# A nanobody against a Microvirus nonstructural protein

The nanobody covered a largely hydrophobic surface on a nonstructural protein from Microvirus sp. At one side lay a patch of strand phenylalanines, met by CDR3. Beside it, a strand rich in alanine ran through an asparagine into a short helix, faced by CDR1, CDR2 and the framework.

Target sequence: MLKDMFTVFDAAAKTFCIPFFSENISTAMRAFQYAANDPQSEISKYPADYTLFHFGTFDHSTCEITTITPAALANALTLVIKPEVNTDV

Starting nanobody: QVQLVESGGGLVQTGDSLRLSCAASGRTSSISEMGWFRQAPGKERELVAAIIVVIGSTYYADFAKGRFTISRDNAKNMLYLRMSSLKPEDTAVYYCAANVVIDDDGELEVKWYWGQGTQVTVSS

Predicted structure:
Amino acid sequence: MLKDMFTVFDAAAKTFCIPFFSENISTAMRAFQYAANDPQSEISKYPADYTLFHFGTFDHSTCEITTITPAALANALTLVIKPEVNTDV
Amino acid sequence: QVQLVESGGGLVQTGDSLRLSCAASGRTSSISEMGWFRQAPGKERELVAAIIVVIGSTYYADFAKGRFTISRDNAKNMLYLRMSSLKPEDTAVYYCAANVVIDDDGELEVKWYWGQGTQVTVSS
Repeated sequence: MLKDMFTVFDAAAKTFCIPFFSENISTAMRAFQYAANDPQSEISKYPADYTLFHFGTFDHSTCEITTITPAALANALTLVIKPEVNTDV
Repeated sequence: QVQLVESGGGLVQTGDSLRLSCAASGRTSSISEMGWFRQAPGKERELVAAIIVVIGSTYYADFAKGRFTISRDNAKNMLYLRMSSLKPEDTAVYYCAANVVIDDDGELEVKWYWGQGTQVTVSS
């Protein structure tokens, strides 16, 4: 069984965060969206700065890592949910 | 750099449909995600819908689900938003946006580019 490998790029710091595994792209997207909407996270505070990347797989049967050229997926700006009546001044 | 030009806005009645278009030019091969945002007077800009280029996955704001459809024509570098069952609360300036990822000698740049916007007005 393969697990996908992801990271988040911080455009302000110009660095990739510590990578994480997920079952697939959908579960990684869900986790990233949760972070984008967690008010304690830096991602929720500066969502335009954070982009999810997919960069490889890990094979549970063989312990093999296969990397790809990191592929940009979603930016947190498109995952932030703002209530229509709740505005920050 | 990327340039985005929206079209298709206008004045319509409640229940009508509209199709917005966005033409992308410049370094379009570096676009990783495209989307539509909107901004009504006195409100913050909010997402309407987005599409991730590599995998084709789409995401919709709750108010858009079931009424709006985002699509992209890769060959023409066009982004579309088909809006149906329009309501007065959909009145806003609609912006096309693209997230661009450029790797310049090991230094990654990620930036959003925005169009000028197109006005959509839905009368009751």

All structures were computed, and so was every verdict on whether binding rose, fell or held; nothing was measured. Numbering runs sequentially along each chain rather than by an antibody scheme. Substitutions always refer to the nanobody, and each variant was built on and compared with the best design so far, called the template.

## CDR1 and CDR2 along the strand and helix

Ser32Asn/Ile52Val was predicted to weaken binding sharply. In CDR1, Ser32 had only grazed the target's Ala72 and Leu73, whereas asparagine packed against Ala72. In CDR2, Ile52 had spanned the target's Met29, Leu73 and Ala74, and the shorter valine no longer reached Met29. Either crowding or lost hydrophobic contact could have been responsible.

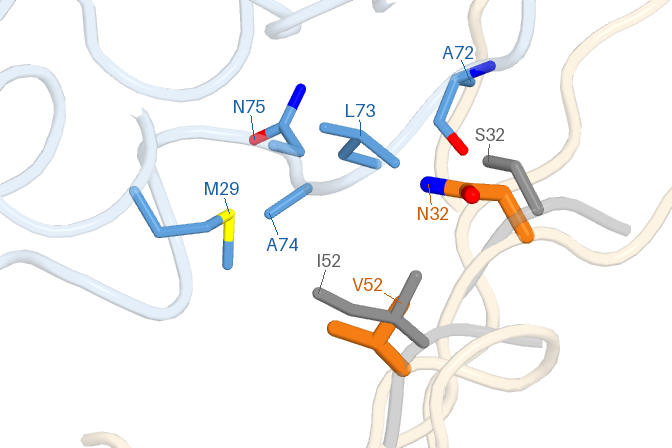
Ser32Asn/Ile52Val near the target's Met29, Ala72, Leu73 and Ala74, with old side chains in gray, new ones in orange and target residues in blue. Dashes in these pictures mark polar contacts in a single prediction; the text follows the consensus of the predictions, so the two can differ.

Computed binding also fell steeply with Ile52Val/Asn99Ile. Valine kept only the target's Leu73. Isoleucine at CDR3 position 99 still lay against the target's Asn75, but without an amide for hydrogen bonding, and the binder's Trp112 lost its own hydrogen bond to that residue. The shared valine was a suspect in both variants, though it was never tried alone.

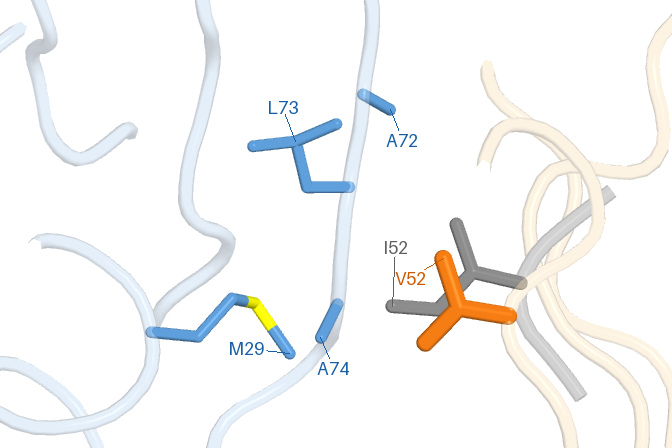
Ile52Val beside the target's Met29, Ala72, Leu73 and Ala74.

Ala50Asn/Tyr59Ile, both in CDR2, lowered predicted affinity. Asparagine stayed against the target's Thr78, as alanine had, but isoleucine only skimmed Thr78 and Leu79, where the tyrosine ring had rested. The binder's Ile52 also lost the target's Met29 and Ala74, suggesting that the disturbance spread along the interface.

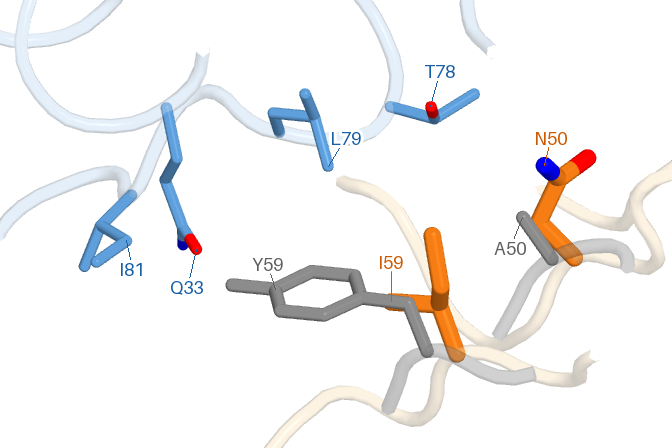
Ala50Asn/Tyr59Ile with the target's Gln33, Thr78, Leu79 and Ile81.

## CDR3 and the phenylalanine patch

Val110Phe was much less likely to bind, by the model. Valine had packed against the target's Phe9, and with phenylalanine the nanobody could not be placed reliably. An added ring might seem to suit an aromatic patch, but this site probably lacked room for one.

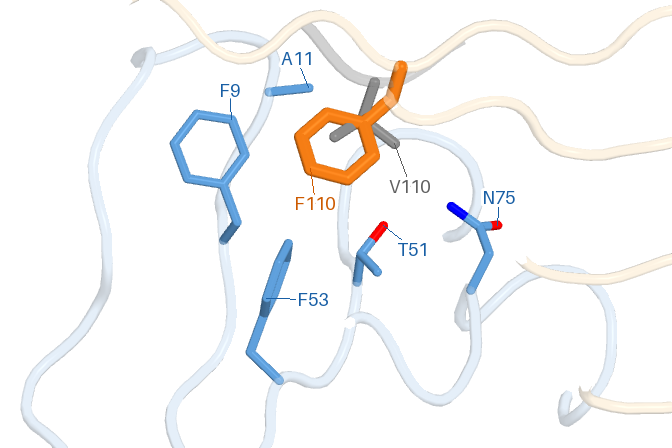
Val110Phe and the target's Phe9, Ala11, Thr51, Phe53 and Asn75.

Asn99Trp/Leu108Trp was predicted to be strongly deleterious. Asn99 had sat against the target's Asn75, and Leu108 across its Phe9, Phe16 and Phe53. With both replaced by bulky indoles, no dependable binding mode emerged, so the loss could not be traced to either site.

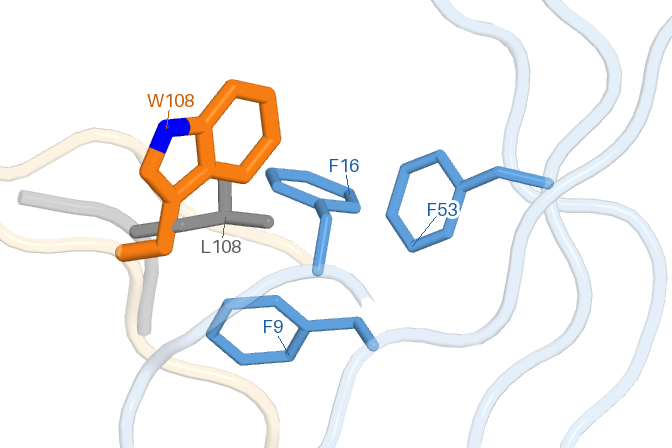
Leu108Trp at the target's Phe9, Phe16 and Phe53.

Computed binding went down with Val101Ile. Both residues packed against the target's Phe53, so the extra carbon found no new partner. The contacts did not explain the decline, although a snug fit around valine would be consistent with it.

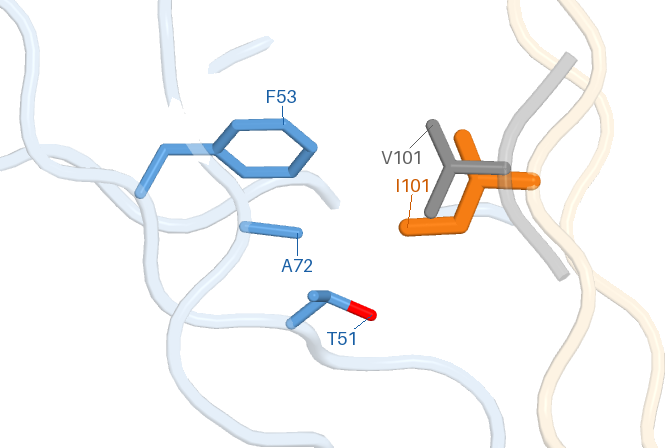
Val101Ile near the target's Thr51, Phe53 and Ala72.

For Ser32Val/Glu107Ser, predicted affinity was far lower. Valine pressed against the target's Ala72, while serine at CDR3 position 107, short and uncharged, gave up the glutamate's salt bridge to the target's Lys14. The broken ion pair was the conspicuous change, but this variant could not separate it from the added bulk in CDR1.

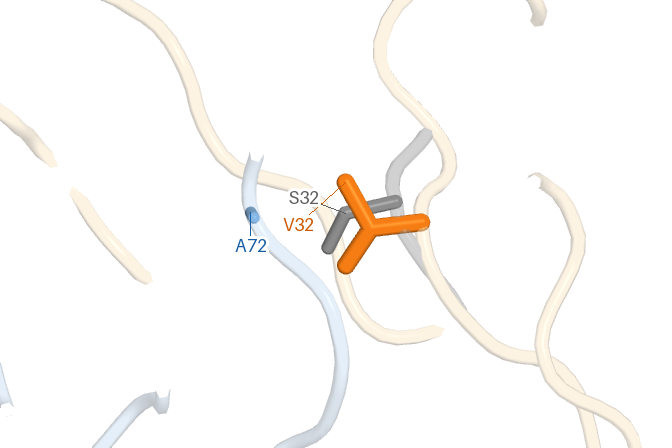
Ser32Val next to the target's Ala72.

## Around the target's Asn75 and Thr78

Trp112Met was predicted to strengthen binding, and it became the template. This CDR3 tryptophan had touched the target's Ala48, Asn75, Leu77 and Thr78 and hydrogen-bonded to Asn75. Methionine kept only the packing on Asn75 and Leu77, but the binder's Asn99 now hydrogen-bonded to the target's Thr51 and Asn75. A slimmer, flexible side chain may have let its polar neighbor settle into place, so broader contact at one position was no guide to the whole interface.

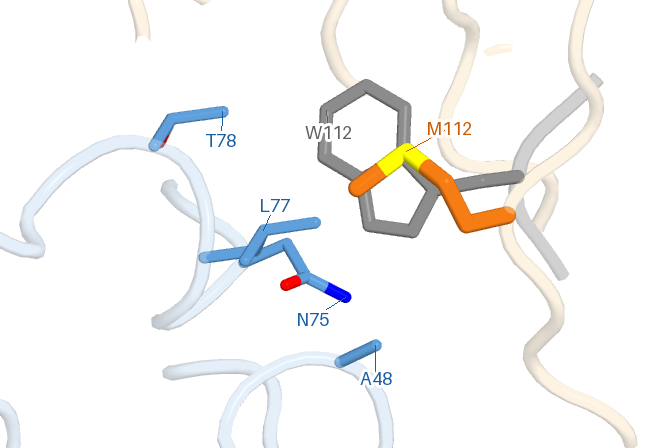
Trp112Met with the target's Ala48, Asn75, Leu77 and Thr78.

On that template, Ala50Val sent computed binding down drastically. The alanine methyl had lain directly against the target's Thr78, and valine left the model without a trustworthy complex. Together with the earlier asparagine variant, this suggested a space sized for a very small side chain.

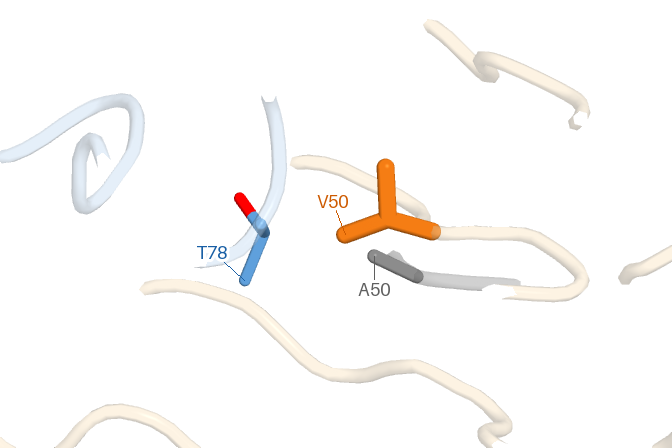
Ala50Val facing the target's Thr78.

Ile52Gln/Glu107Asp was predicted to weaken binding severely. Glutamine kept the target's Ala74 but left Met29 and Leu73, nonpolar partners poorly suited to an amide. Aspartate preserved the salt bridge to the target's Lys14, although the adjacent binder residue Leu108 slipped off the target's Phe53. Keeping the ion pair was evidently not enough to offset the other changes.

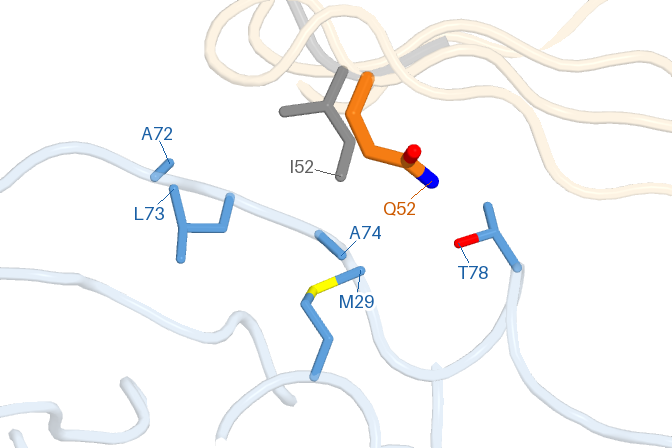
Ile52Gln among the target's Met29, Ala72, Leu73, Ala74 and Thr78.

## The flanks and the central strand

Predicted affinity was higher for Tyr59Leu/Leu108Tyr, which was carried forward as the new template. Leucine at 59 stayed on the target's Leu79 but gave up the tyrosine's packing and hydrogen bond with Thr78. Tyrosine at 108 retained the target's Phe9, Phe16 and Phe53 and also reached Pro70, while the binder's Met112 lost the target's Leu77. A flat ring suits phenylalanine and proline surfaces, making Tyr108 a plausible source of the gain, but neither substitution was tested separately.

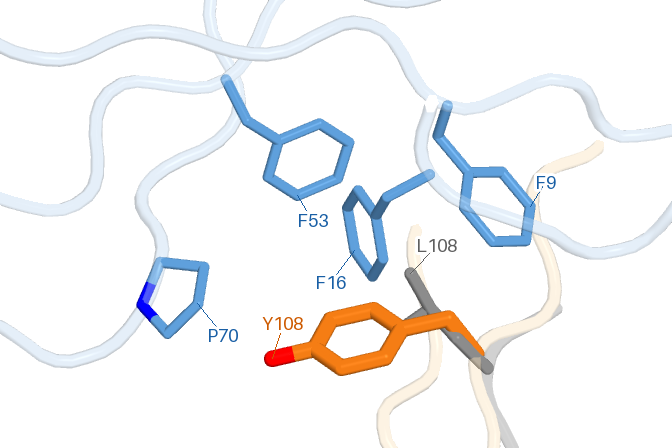
Leu108Tyr against the target's Phe9, Phe16, Phe53 and Pro70.

The model rated Ser32Tyr far less likely to bind. Where serine had hardly met the target, tyrosine packed on Thr51, Ala72, Leu73 and Ala74 and hydrogen-bonded to Thr51. Meanwhile, the binder's Asn99 lost its hydrogen bonds to the target's Thr51 and Asn75, and its Ile55 left the target's Leu73. The ring appeared to gain its contacts at its neighbors' expense.

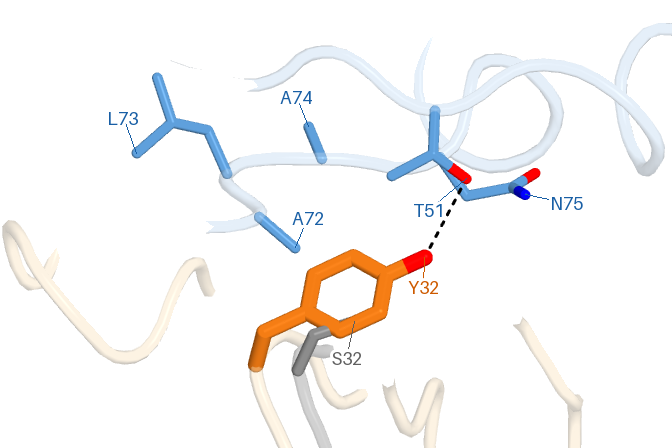
Ser32Tyr with the target's Thr51, Ala72, Leu73, Ala74 and Asn75.

Val101Ile/Val110Met produced a large drop in computed binding. Isoleucine again stayed on the target's Phe53, and methionine extended beyond Phe9 to Ala11 and Asp49. However, the binder's Tyr108 lost the target's Pro70, and its Asn99 lost the hydrogen bond to Asn75. Enlarging these valines may have nudged CDR3 out of position, in keeping with the earlier single substitutions at both sites.

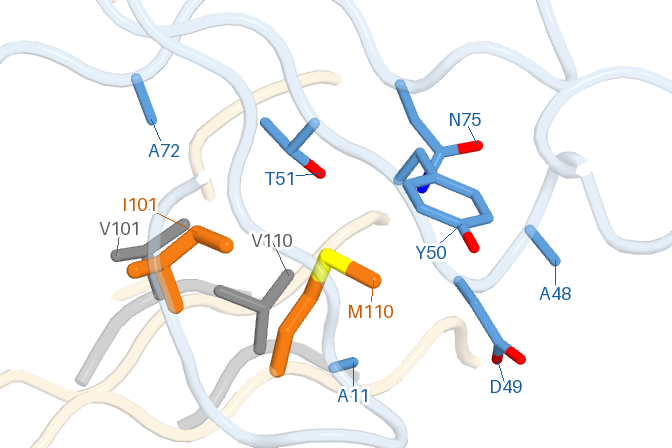
Val101Ile/Val110Met near the target's Ala11, Asp49, Thr51, Ala72 and Asn75.

Ser32Val on its own was predicted to be highly deleterious. Valine packed against the target's Ala72, which serine had merely brushed, while the binder's Ile55 lost Leu73 and its Asn99 lost the hydrogen bond to Asn75. Even modest bulk seemed unwelcome here, so the earlier Ser32Val/Glu107Ser result was poor evidence that the salt bridge mattered.

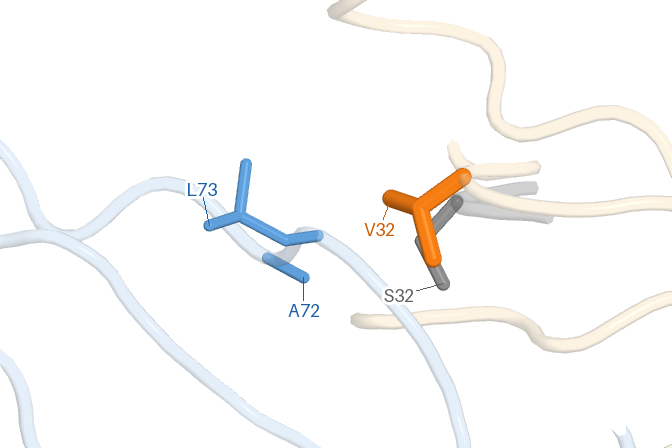
Ser32Val beside the target's Ala72 and Leu73.

Predicted affinity plunged with Ile52Ala/Asn99Ser, for which no credible docked arrangement was found. Alanine was probably too short to span the target's Met29, Leu73 and Ala74 as isoleucine had. Serine likewise lacked the reach of the amide that had linked the target's Thr51 and Asn75. Their separate costs remained unknown.

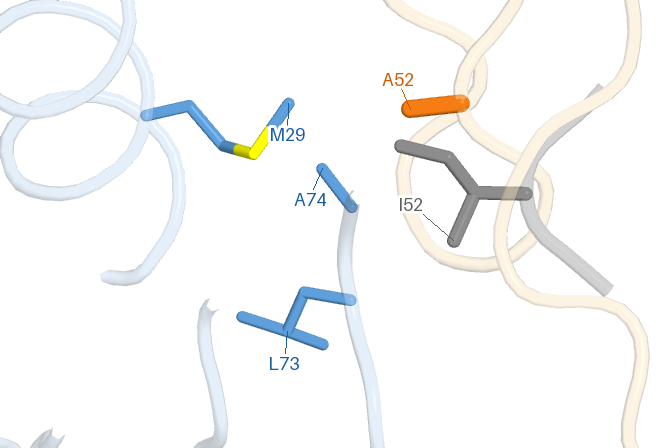
Ile52Ala with the target's Met29, Leu73 and Ala74.

Ser32Phe/Tyr108Trp was predicted to weaken binding greatly. Phenylalanine spread over the target's Thr51, Ala72, Leu73 and Ala74, much as tyrosine had, and tryptophan kept the partners of Tyr108. Yet the nanobody shifted on the target, its Phe37 losing Thr78, Ile55 losing Leu73 and Asn99 losing the hydrogen bond to Thr51. Bulk at 32 might have sufficed to explain this, leaving the effect of tryptophan uncertain.

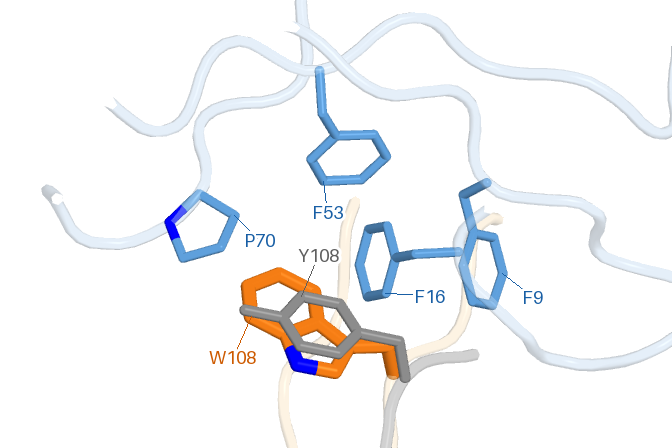
Tyr108Trp at the target's Phe9, Phe16, Phe53 and Pro70.

## The rim and the aromatic contact

Leu59Ile was predicted to be roughly neutral, and the template kept leucine. Isoleucine traded packing on the target's Leu79 for glancing contact with Met29, Thr78 and Leu79. The binder's Asn99 also lost its hydrogen bond to Asn75, so that bond alone was unlikely to explain the large drops elsewhere. Tolerance at 59 hinted that Ala50Asn had been the costlier half of Ala50Asn/Tyr59Ile, although the template had differed.

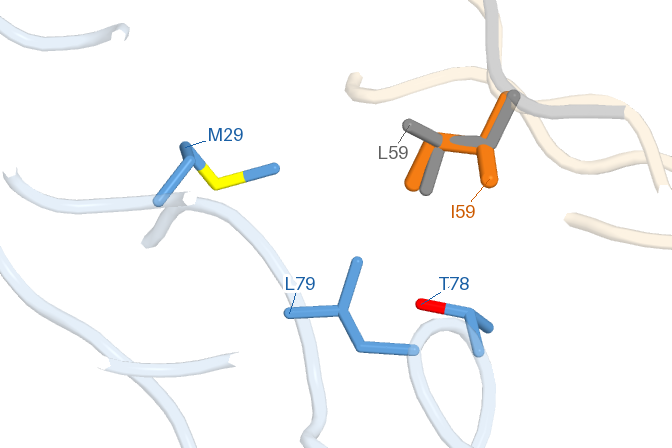
Leu59Ile near the target's Met29, Thr78 and Leu79.

With Ser32Thr, computed binding went down, though less steeply than with valine. Threonine kept a hydroxyl but added a methyl and packed against the target's Ala72, with no other contacts changing. Every replacement for this serine had been larger and had pressed on Ala72, pointing to a size limit that a hydroxyl could perhaps soften but not remove.

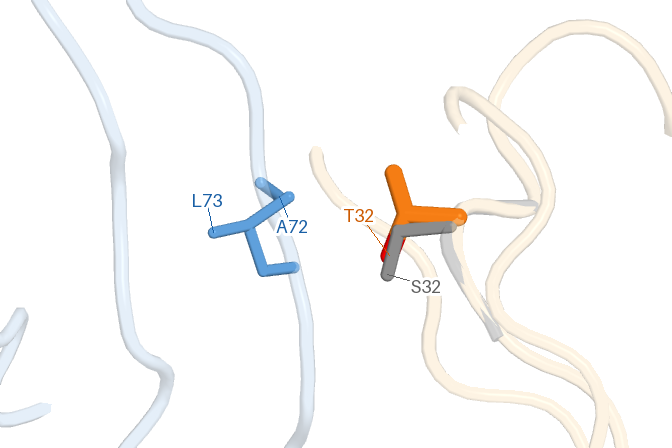
Ser32Thr beside the target's Ala72 and Leu73.

Tyr108Gly made the nanobody much less likely to bind, by the model, which could not settle on a bound position. Glycine removed the ring that had covered the target's Phe9, Phe16, Phe53 and Pro70, and may also have loosened CDR3. This supported a role for position 108 as a hydrophobic anchor.

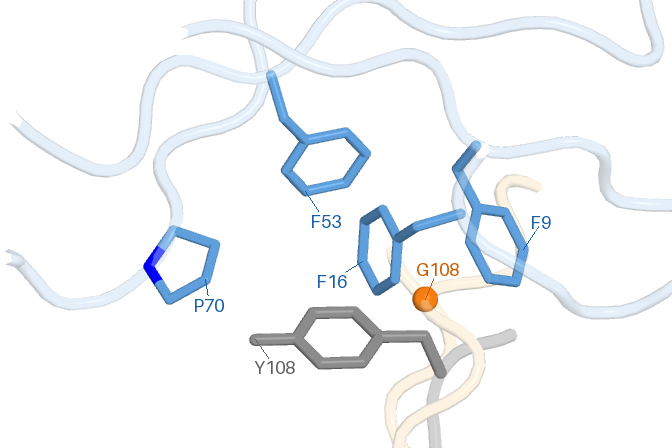
Tyr108Gly, laid onto the template's pose, with the target's Phe9, Phe16, Phe53 and Pro70.

## What this surface asks of a binder

The best design overall carried Tyr59Leu/Leu108Tyr/Trp112Met. It was predicted to bind far better than the starting nanobody, and its interface was modelled with confidence.

Final nanobody: QVQLVESGGGLVQTGDSLRLSCAASGRTSSISEMGWFRQAPGKERELVAAIIVVIGSTLYADFAKGRFTISRDNAKNMLYLRMSSLKPEDTAVYYCAANVVIDDDGEYEVKMYWGQGTQVTVSS

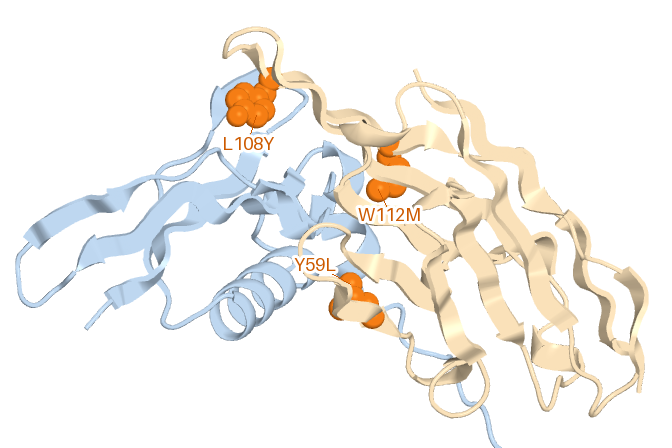
The whole final complex, with the target in pale blue, the binder in pale orange and the side chains that differ from the start as orange spheres.

The predictions favored a substantial hydrophobic side chain at binder position 108, with tyrosine covering the target's phenylalanine patch and Pro70, supported by compact valines at 101 and 110. They also favored keeping Ile52 across the target's Met29, Leu73 and Ala74, and Asn99 between its Thr51 and Asn75, although those binder positions were only changed in pairs. Methionine was preferred to tryptophan at 112, and leucine or isoleucine served about equally at 59.

The target's Leu77 and Thr78 were held by the binder's Glu33, Phe37, Leu47 and Trp114, none of which was varied. Salt bridges were less clearly needed: the final model paired the binder's Glu44 with the target's Lys82, and the starting bridge to Lys14 was absent.

The changes to avoid, by these predictions, were enlarging the binder's Ser32, Ala50, Val101 or Val110, stripping the side chain from 108, and probably shortening Ile52 or making it polar. The surface favored hydrophobic cover on its exposed phenylalanines and small side chains where the binder already sat close to Ala72 and Thr78.